Designing a nanobody against a bacterial nuclear transport factor 2 family protein

Target sequence: MLTSDNLATDLIQHDPEIADGIASLRAALNEAQNGAPRIAHQKLHRVLAEGNFALCMIEGRRDGQHAGLFSLFRLADGKIVEHWTTCTPIPPRNEWKNDNGKF

Starting nanobody: QVQLVETGGGLVQAGGSLRLSCAASGSTDSILLQGWFRQAPGKEREFVATIIVQVGRPYYADSVKGRFTISRDNGKNMVYLQMHSLKPEDTAIYYCAALALSPGDGSGFEQYWGQGTQVTVSS

Computed backbone of the complex, before any changes:
């Protein structure tokens, strides 16, 4: 049964650890590590948009590590059809050399 | 947890206009997209229009470009669909939908739906 939503069934994935398609993205995000999801989105800080692209600055966790996830999405027909992400750790606050953080 | 409530549906003659409203409440800071899908009897639900809520960037289905305008209230999670030049083919239940980023769900996203509002365009 086809279900309309904002995520394309045939989503093109650029994270080398995740296969194409929304089913593969859902499977990767449900993959548990130490009893927790491998990737978790906690807060959407900023969005920049141009044309059919949106760049999202997301605070979250990856493999249990507090992280910044800068994700680029391509939209077609109101759906996310393509996904890129770069994930970097956020170190403990006492290691920061500024007060601004990653967002 | 996002709740969506649509208003503004009704009966209108071909060539007329309607404005639909969608109020979002709950954990709304994580919403990336808020917009509209519609479903005519016997047909699959189809995309109409959506907006990237934080920046106001709209996207439209080809069938409604130039006739419908989606917009948002900058101070609230209200999204509007202004419909002009309505045709009988626009007759459908219109559903507000939102895509939000959320922790630990199946895709890292949650799709939310309103209950729908009927739009009927008579010839």
């Amino acid at each position: 049964m086809l279900t309309s939503d904002n995520l394309a069934t045939d989503l093109i994935q650029h994270d080398p650890e995740i296969a194409d398609g929304i089913a593969s993205l859902r499977a990767a995000l449900n993959e548990a590590q130490n009893g927790a999801p491998r990737i978790a989105h906690q807060k959407l800080h900023r969005v920049l948009a141009e044309g059919n692209f949106a760049l999202c600055m997301i605070e979250g966790r990856r493999d249990g590590q507090h992280a910044g996830l800068f994700s680029l999405f391509r939209l077609a027909d109101g759906k996310i059809v393509e996904h890129w992400t770069t994930c970097t750790p956020i170190p403990p606050r006492n290691e920061w050399k500024n007060d601004n953080g990653k967002f | 947890q996002v709740q969506l409530v649509e208003t503004g549906g009704g009966l209108v003659q071909a060539g007329g206009s309607l404005r639909l409203s969608c109020a979002a409440s709950g954990s709304t800071d994580s919403i990336l997209l808020q917009g509209w899908f519609r479903q005519a009897p016997g047909k699959e639900r189809e995309f109409v229009a959506t907006i990237i809520v934080q920046v106001g960037r709209p996207y439209y289905a080809d069938s409604v470009k130039g006739r419908f305008t989606i917009s948002r209230d900058n101070g609230k999670n209200m999204v509007y669909l202004q419909m002009h030049s309505l045709k009988p083919e626009d007759t459908a239940i219109y559903y507000c939908a939102a895509l939000a980023l959320s922790p630990g769900d199946g895709s890292g996203f949650e799709q939310y739906w309103g209950q729908g509002t009927q739009v009927t365009v008579s010839s």

The site combines a helical stretch of the target (I22 to N30), strands bearing hydrophobic residues such as L44, V47, I58, F73, L75 and I80, and loops at G51 and G78. The nanobody meets it with all three binding loops, CDR1 to CDR3, and some framework. Numbering is sequential along each chain rather than by an antibody scheme, and all mutations are in the nanobody. The structures and binding effects are model predictions, so experiments might show something different.

What happens with V55R in CDR2 and L99M in CDR3? The pair is predicted to be strongly deleterious, leaving no reliable pose. V55 only grazes target V47 and A49, while L99 rests against target N6 and L7. A long, charged arginine may suit the nonpolar spot poorly, though methionine could also be responsible.

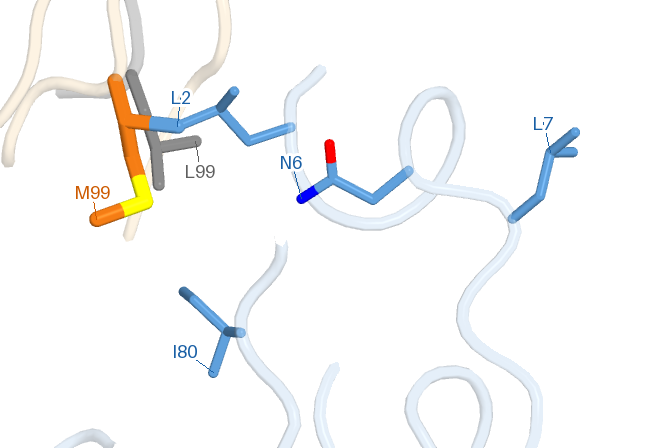
L99M near target N6, L7 and I80, with the old side chain gray, the new one orange and the target's residues blue. Throughout, dashed lines are the polar contacts of just the one model drawn; a bond that most other predictions lack is treated as absent in the text.

How does the starting design take L32N in CDR1 with Y59P in CDR2? Predicted binding is far weaker, and the nanobody cannot be placed with confidence. Asparagine puts a polar group where L32 covers target V47 and C56. Proline can supply neither the hydrogen bond from Y59 to the target's G51 backbone nor its ring against L75.

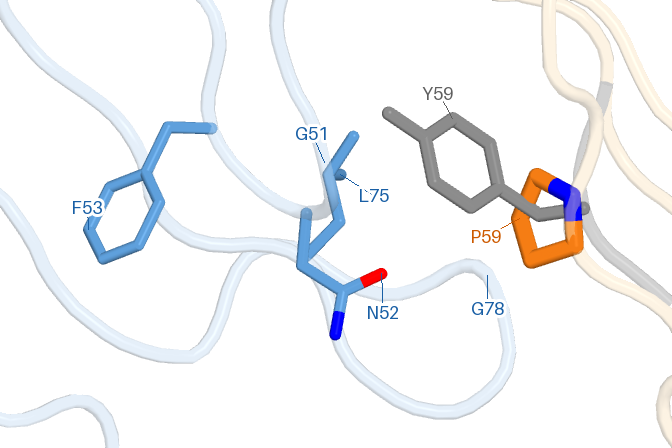
Y59P, overlaid on the earlier pose, near target G51, N52 and L75.

What about I52F in CDR2, with G104S and G106Y in CDR3? These are expected to hurt badly, and no dependable pose emerges. I52 lies against target L75, whereas the glycines skim the target near P37 and L25 to N30. All three replacements add bulk, which may crowd the interface or restrict CDR3.

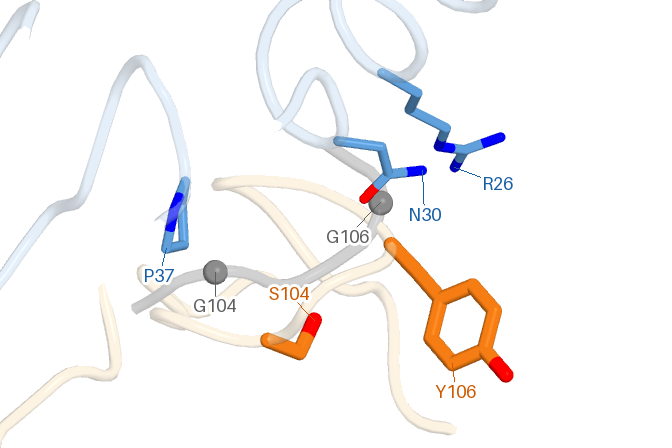
G106Y and G104S near target R26, N30 and P37.

Where do L33A in CDR1 and S107R in CDR3 lead? The modelled interface deteriorates sharply, with no settled pose. Alanine removes most of the side chain that meets target N6 and L75. S107 sits against target R26, so an arginine there might face charge repulsion.

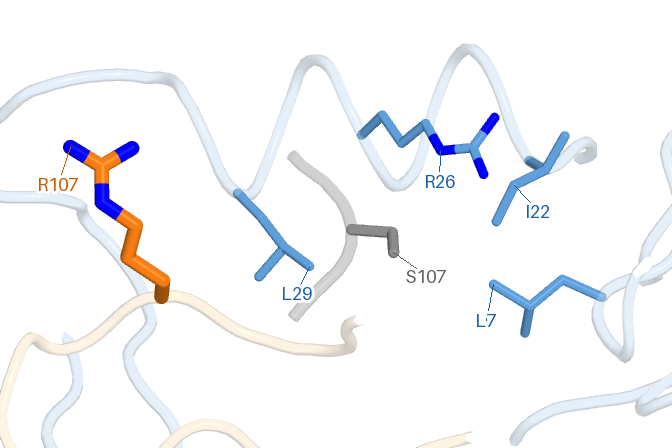
S107R, overlaid on the earlier pose, near target I22, R26 and L29.

How do L33I, R57K and F109L, one in each CDR, fare? The variant is predicted to bind far more weakly, and its placement is uncertain. Originally L33 touches target N6 and L75, R57 hydrogen-bonds to the target's G51 backbone, and F109 nestles against target F73 and I80. Each swap keeps its chemical class, so shape and reach may matter here.

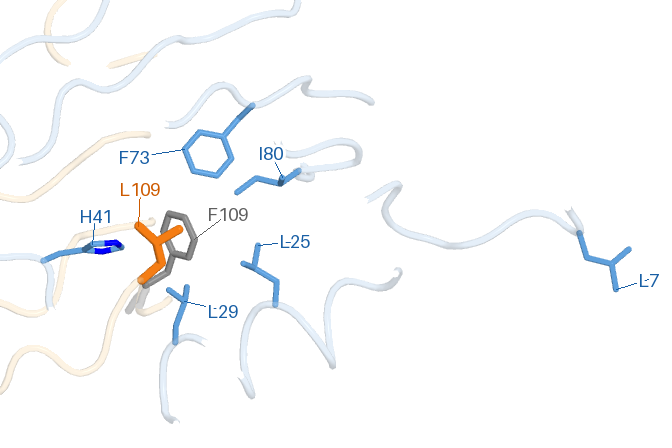
F109L near target L29, F73 and I80.

What follows from L101T and G106Q, both in CDR3? They are predicted to be highly deleterious, and the model finds no convincing pose. L101 sits among target H41, L44 and I58, a largely nonpolar patch that a shorter, more polar threonine would probably cover less well. Glutamine also replaces a flexible glycine that has little contact.

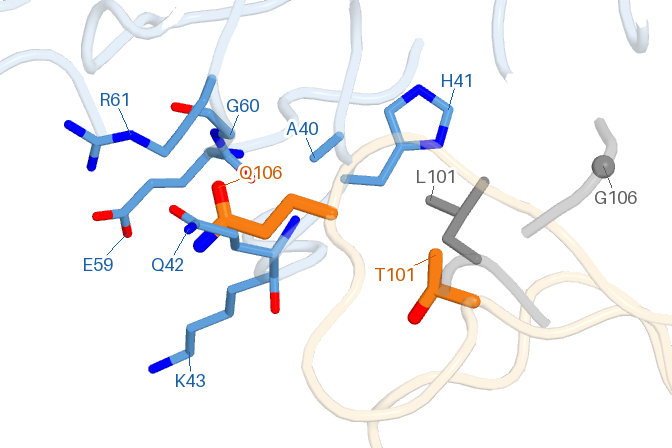
L101T and G106Q, overlaid on the earlier pose, near target H41, Q42 and R61.

And L99W with G108R, also in CDR3? Predicted binding falls steeply, without a trustworthy pose. L99 lies against target N6 and L7, and the backbone of G108 hydrogen-bonds to target H41. There may be too little room for such large replacements.

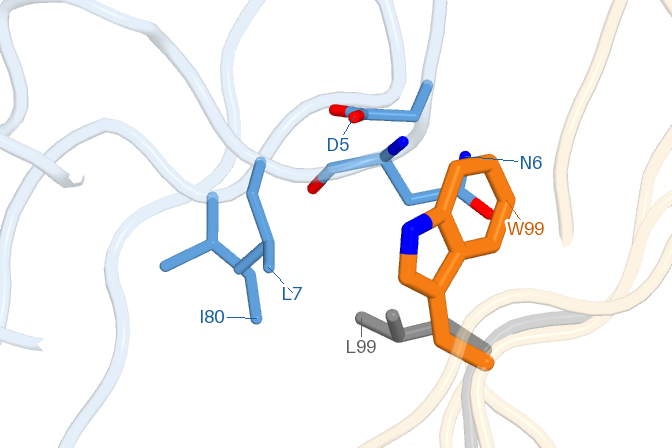
L99W, overlaid on the earlier pose, near target N6, L7 and I80.

What do Q54F in CDR2 and L101F and Q111S in CDR3 do together? They are expected to hurt greatly, leaving the pose unresolved. Phenylalanine's side chain cannot reproduce the hydrogen bond from Q54 to the target's V47 backbone, and a ring at 101 may fit poorly between target L44 and I58. Serine shortens Q111, which contacts target D5 and hydrogen-bonds to N6.

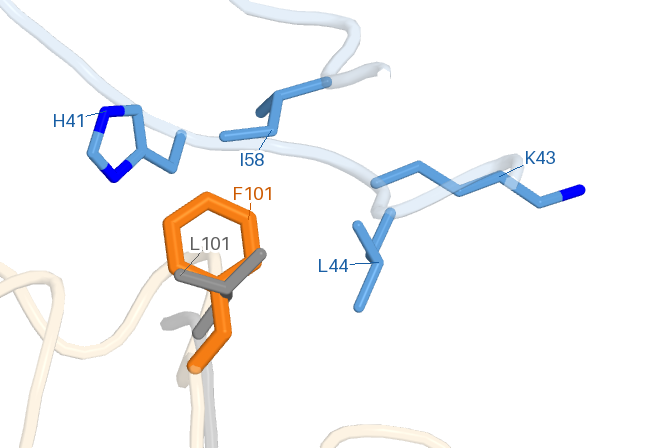
L101F near target H41, L44 and I58.

How does CDR3 respond to A98P, P103K and Q111P? The modelled interface improves greatly, and all three mutations are carried forward as the best design so far. The pose shifts. Where P103 only brushed target H41, K103 lies against target L29. Neither new proline has a steady contact, so the hydrogen bonds from Q111 to target N6 disappear, along with A98's faint touch there.

Elsewhere, L101 gains contact with target F73 and a backbone hydrogen bond to H41, while R57 settles against target G51. Proline restricts the backbone, so moving prolines may reshape CDR3 to seat it better, though this round cannot credit any one mutation.

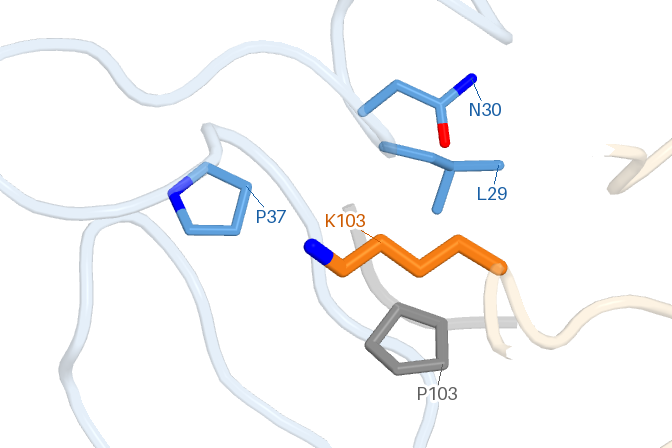
P103K near target L29, N30 and P37, with the old binder laid onto the new pose.

What do I52T and V55T in CDR2, plus G108Y in CDR3, bring to this design? They are predicted to be severely deleterious, with no reliable placement. The threonines add hydroxyl groups where I52 and V55 cover hydrophobic target L75 and V47. Tyrosine might disturb the backbone of G108, which now hydrogen-bonds to target R26.

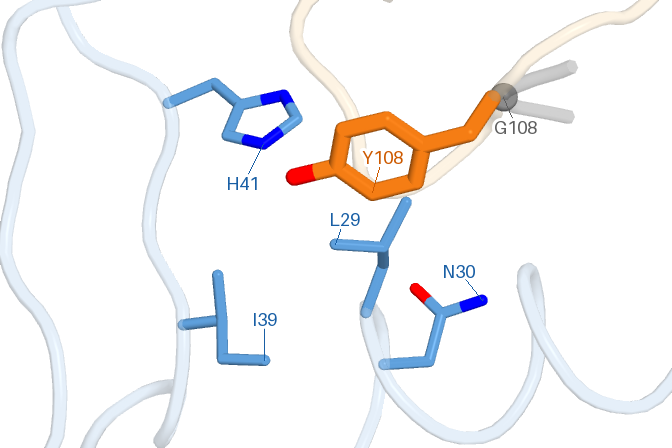
G108Y near target L29, N30 and H41.

What is the effect of L33F in CDR1 with Q54K in CDR2? The variant is predicted to bind much more weakly. K54 touches target L44 and V47, moving glutamine's hydrogen bond from the V47 backbone to that of L44. F33 keeps leucine's contact with target L75 but loses G78. Nanobody T50, I52 and R57 also lose packing against target G78, L75 and G51, respectively, suggesting that the larger ring may push CDR2 away.

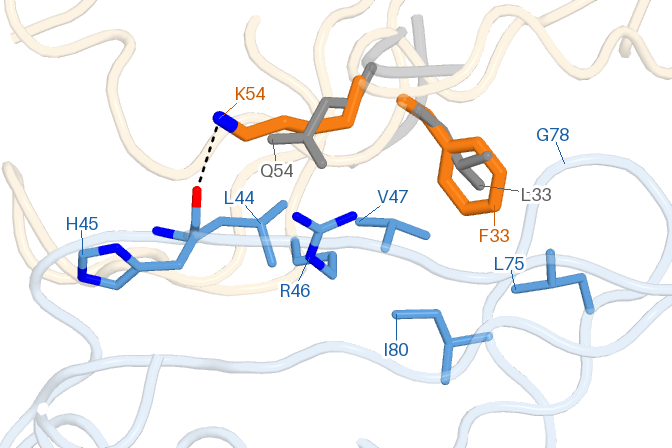
Q54K and L33F near target L44, V47, L75 and G78.

What about I31A in CDR1 and G106L in CDR3? The modelled interface deteriorates heavily, and no clear pose remains. I31 just grazes target L44 and G106 has no steady partner, so contacts do not explain the result. These residues may instead support loop shape.

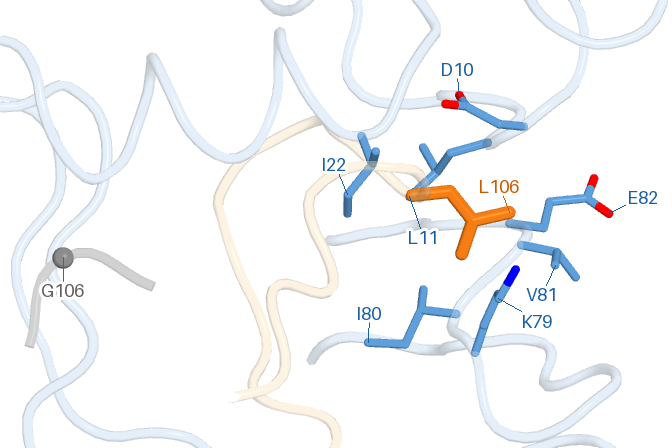
G106L, overlaid on the earlier pose, near target I22, K79 and I80.

How do Q54R and R57K, both in CDR2, play out? The pair is predicted to be beneficial and joins the best design so far. R54 trades glutamine's hydrogen bond to the target's V47 backbone for bonds to the backbone at L44 and H45, and lies across L44 and V47. Arginine's long stem and multiple donors plausibly suit this strand. K57 still touches target G51 but lacks the earlier hydrogen bond, while S107 gains one to target N30. The two mutations' shares of the gain are unknown.

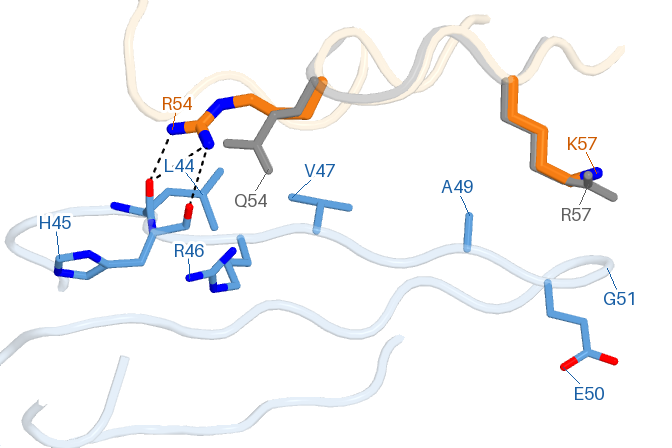
Q54R and R57K near target L44, H45, V47 and G51.

What comes of I52W and R54F in CDR2? Both together are expected to hurt severely, and the pose becomes uncertain. Phenylalanine lacks the donors that link R54 to the target's L44 and H45 backbone, and tryptophan may be too large for the place I52 occupies against target L75.

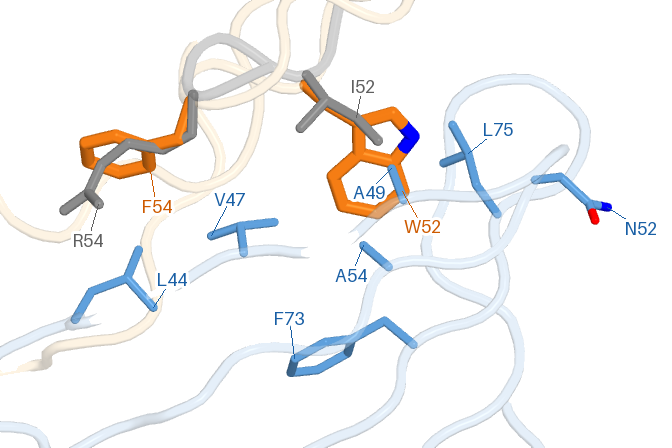
I52W and R54F near target L44, V47 and L75.

What if R54Q in CDR2 accompanies S107R and P111S in CDR3? Predicted binding is weaker. Q54 touches target R46 and V47 and bonds to the V47 backbone, giving up the bonds to L44 and H45. R107 loses serine's hydrogen bond to target N30, and S111 loses the contact that P111 now makes with target R26. Any of these losses could contribute.

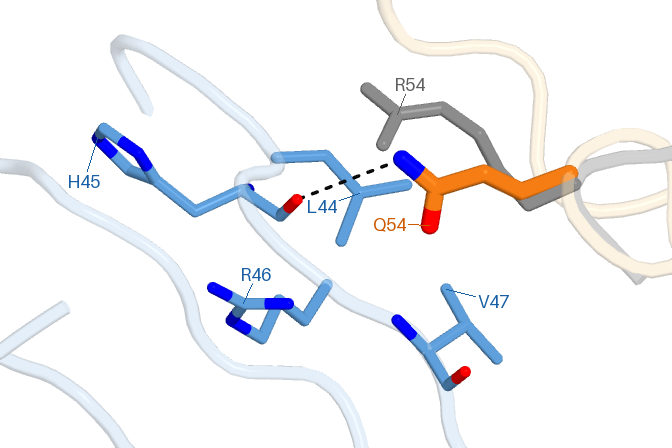
R54Q near target L44, H45, R46 and V47.

How do D29F and L33Y in CDR1 combine with T50S in CDR2? They are predicted to be strongly deleterious. Y33 retains leucine's contacts with target L75 and G78 and adds hydrogen bonds to the G78 and K79 backbone. However, S50 loses threonine's contact with target G78, and S107 no longer bonds to target N30. F29, like aspartate, only skims the target around L44. New hydrogen bonds evidently do not guarantee a better prediction.

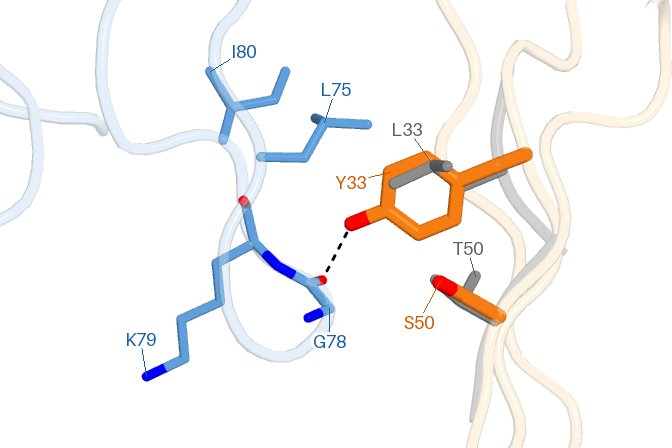
L33Y and T50S near target L75, G78 and K79.

What results from L32I in CDR1 and L101P in CDR3? The modelled interface deteriorates substantially. I32 keeps target C56 but exchanges V47 for F73. P101 touches target H41 and I58, losing L44, C56, F73 and the backbone hydrogen bond to H41, which may reflect proline's short reach and missing amide hydrogen. G106 gains a backbone bond to target N30, but S107 loses its bond there, and F109 loses its contact with target I22 and its bond to R26.

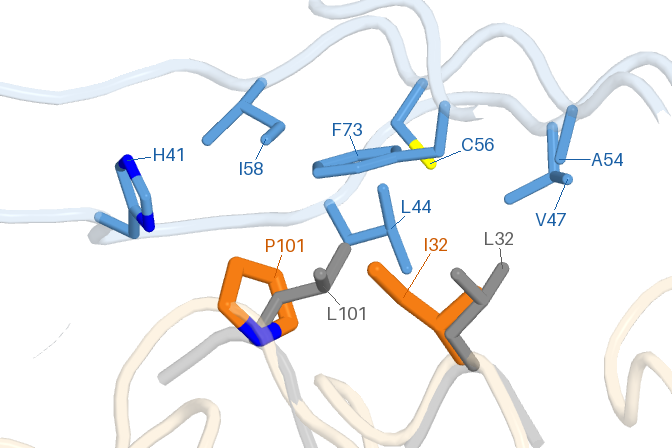
L101P and L32I near target H41, L44, C56, I58 and F73.

What happens with I52Q and K57I in CDR2? The variant is predicted to bind far more weakly, with no dependable pose. Glutamine brings a polar amide to the position facing target L75, and isoleucine replaces the flexible lysine against target G51 with a branched side chain. Either could unsettle the loop.

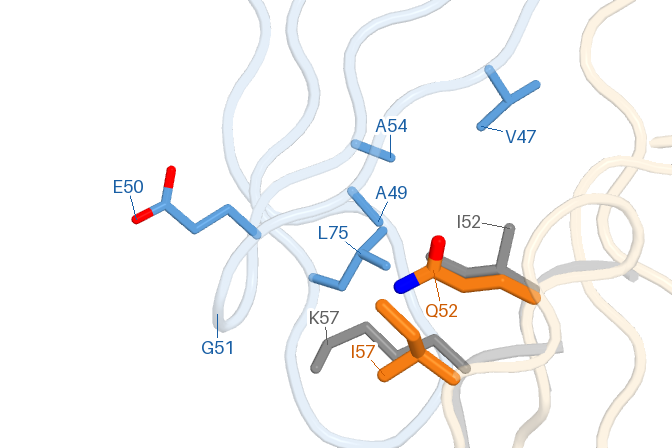
I52Q and K57I, overlaid on the earlier pose, near target V47, G51 and L75.

The best design overall carries Q54R, R57K, A98P, P103K and Q111P. It has a confidently modelled interface and is predicted to bind far more tightly than the start.

Final nanobody: QVQLVETGGGLVQAGGSLRLSCAASGSTDSILLQGWFRQAPGKEREFVATIIVRVGKPYYADSVKGRFTISRDNGKNMVYLQMHSLKPEDTAIYYCAPLALSKGDGSGFEPYWGQGTQVTVSS

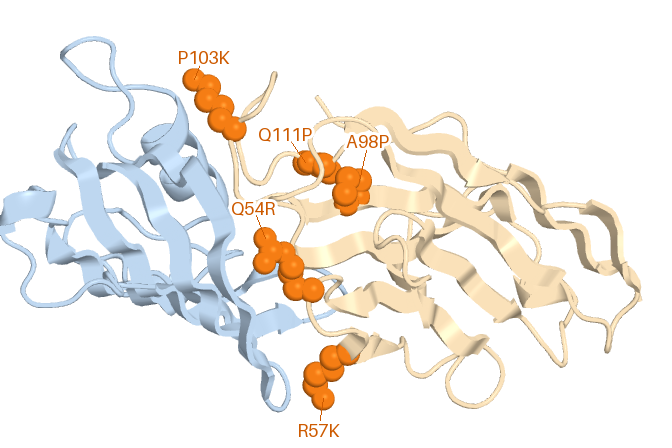
The final complex, with the target pale blue, the nanobody pale orange and the side chains that differ from the start as orange spheres.

The predictions favor closely fitting hydrophobic side chains at the center of this site. Nanobody L101 covers target L44, C56, I58 and F73, while F109 reaches target I22, L25, L29, H41, F73 and I80. Aliphatic L32 and V55 meet target V47, L33 and I52 meet L75, and L99 meets I80. T50 and F47 lie against target G78.

Around that center, the predictions favor hydrogen bonds to the target's backbone, from R54 to L44 and H45, from Y59 to G51, and from L101 and S102 to H41, plus one from the small S107 to target N30. They also favor the CDR3 that combines P98, K103 and P111.

Variants with aromatic rings at nanobody positions 33, 52 or 54, polar residues at 32 or 52, replacements for L101, or large side chains at 106 to 108 are all predicted to fare worse. Because every round combines mutations, these are patterns to avoid rather than verdicts on single residues.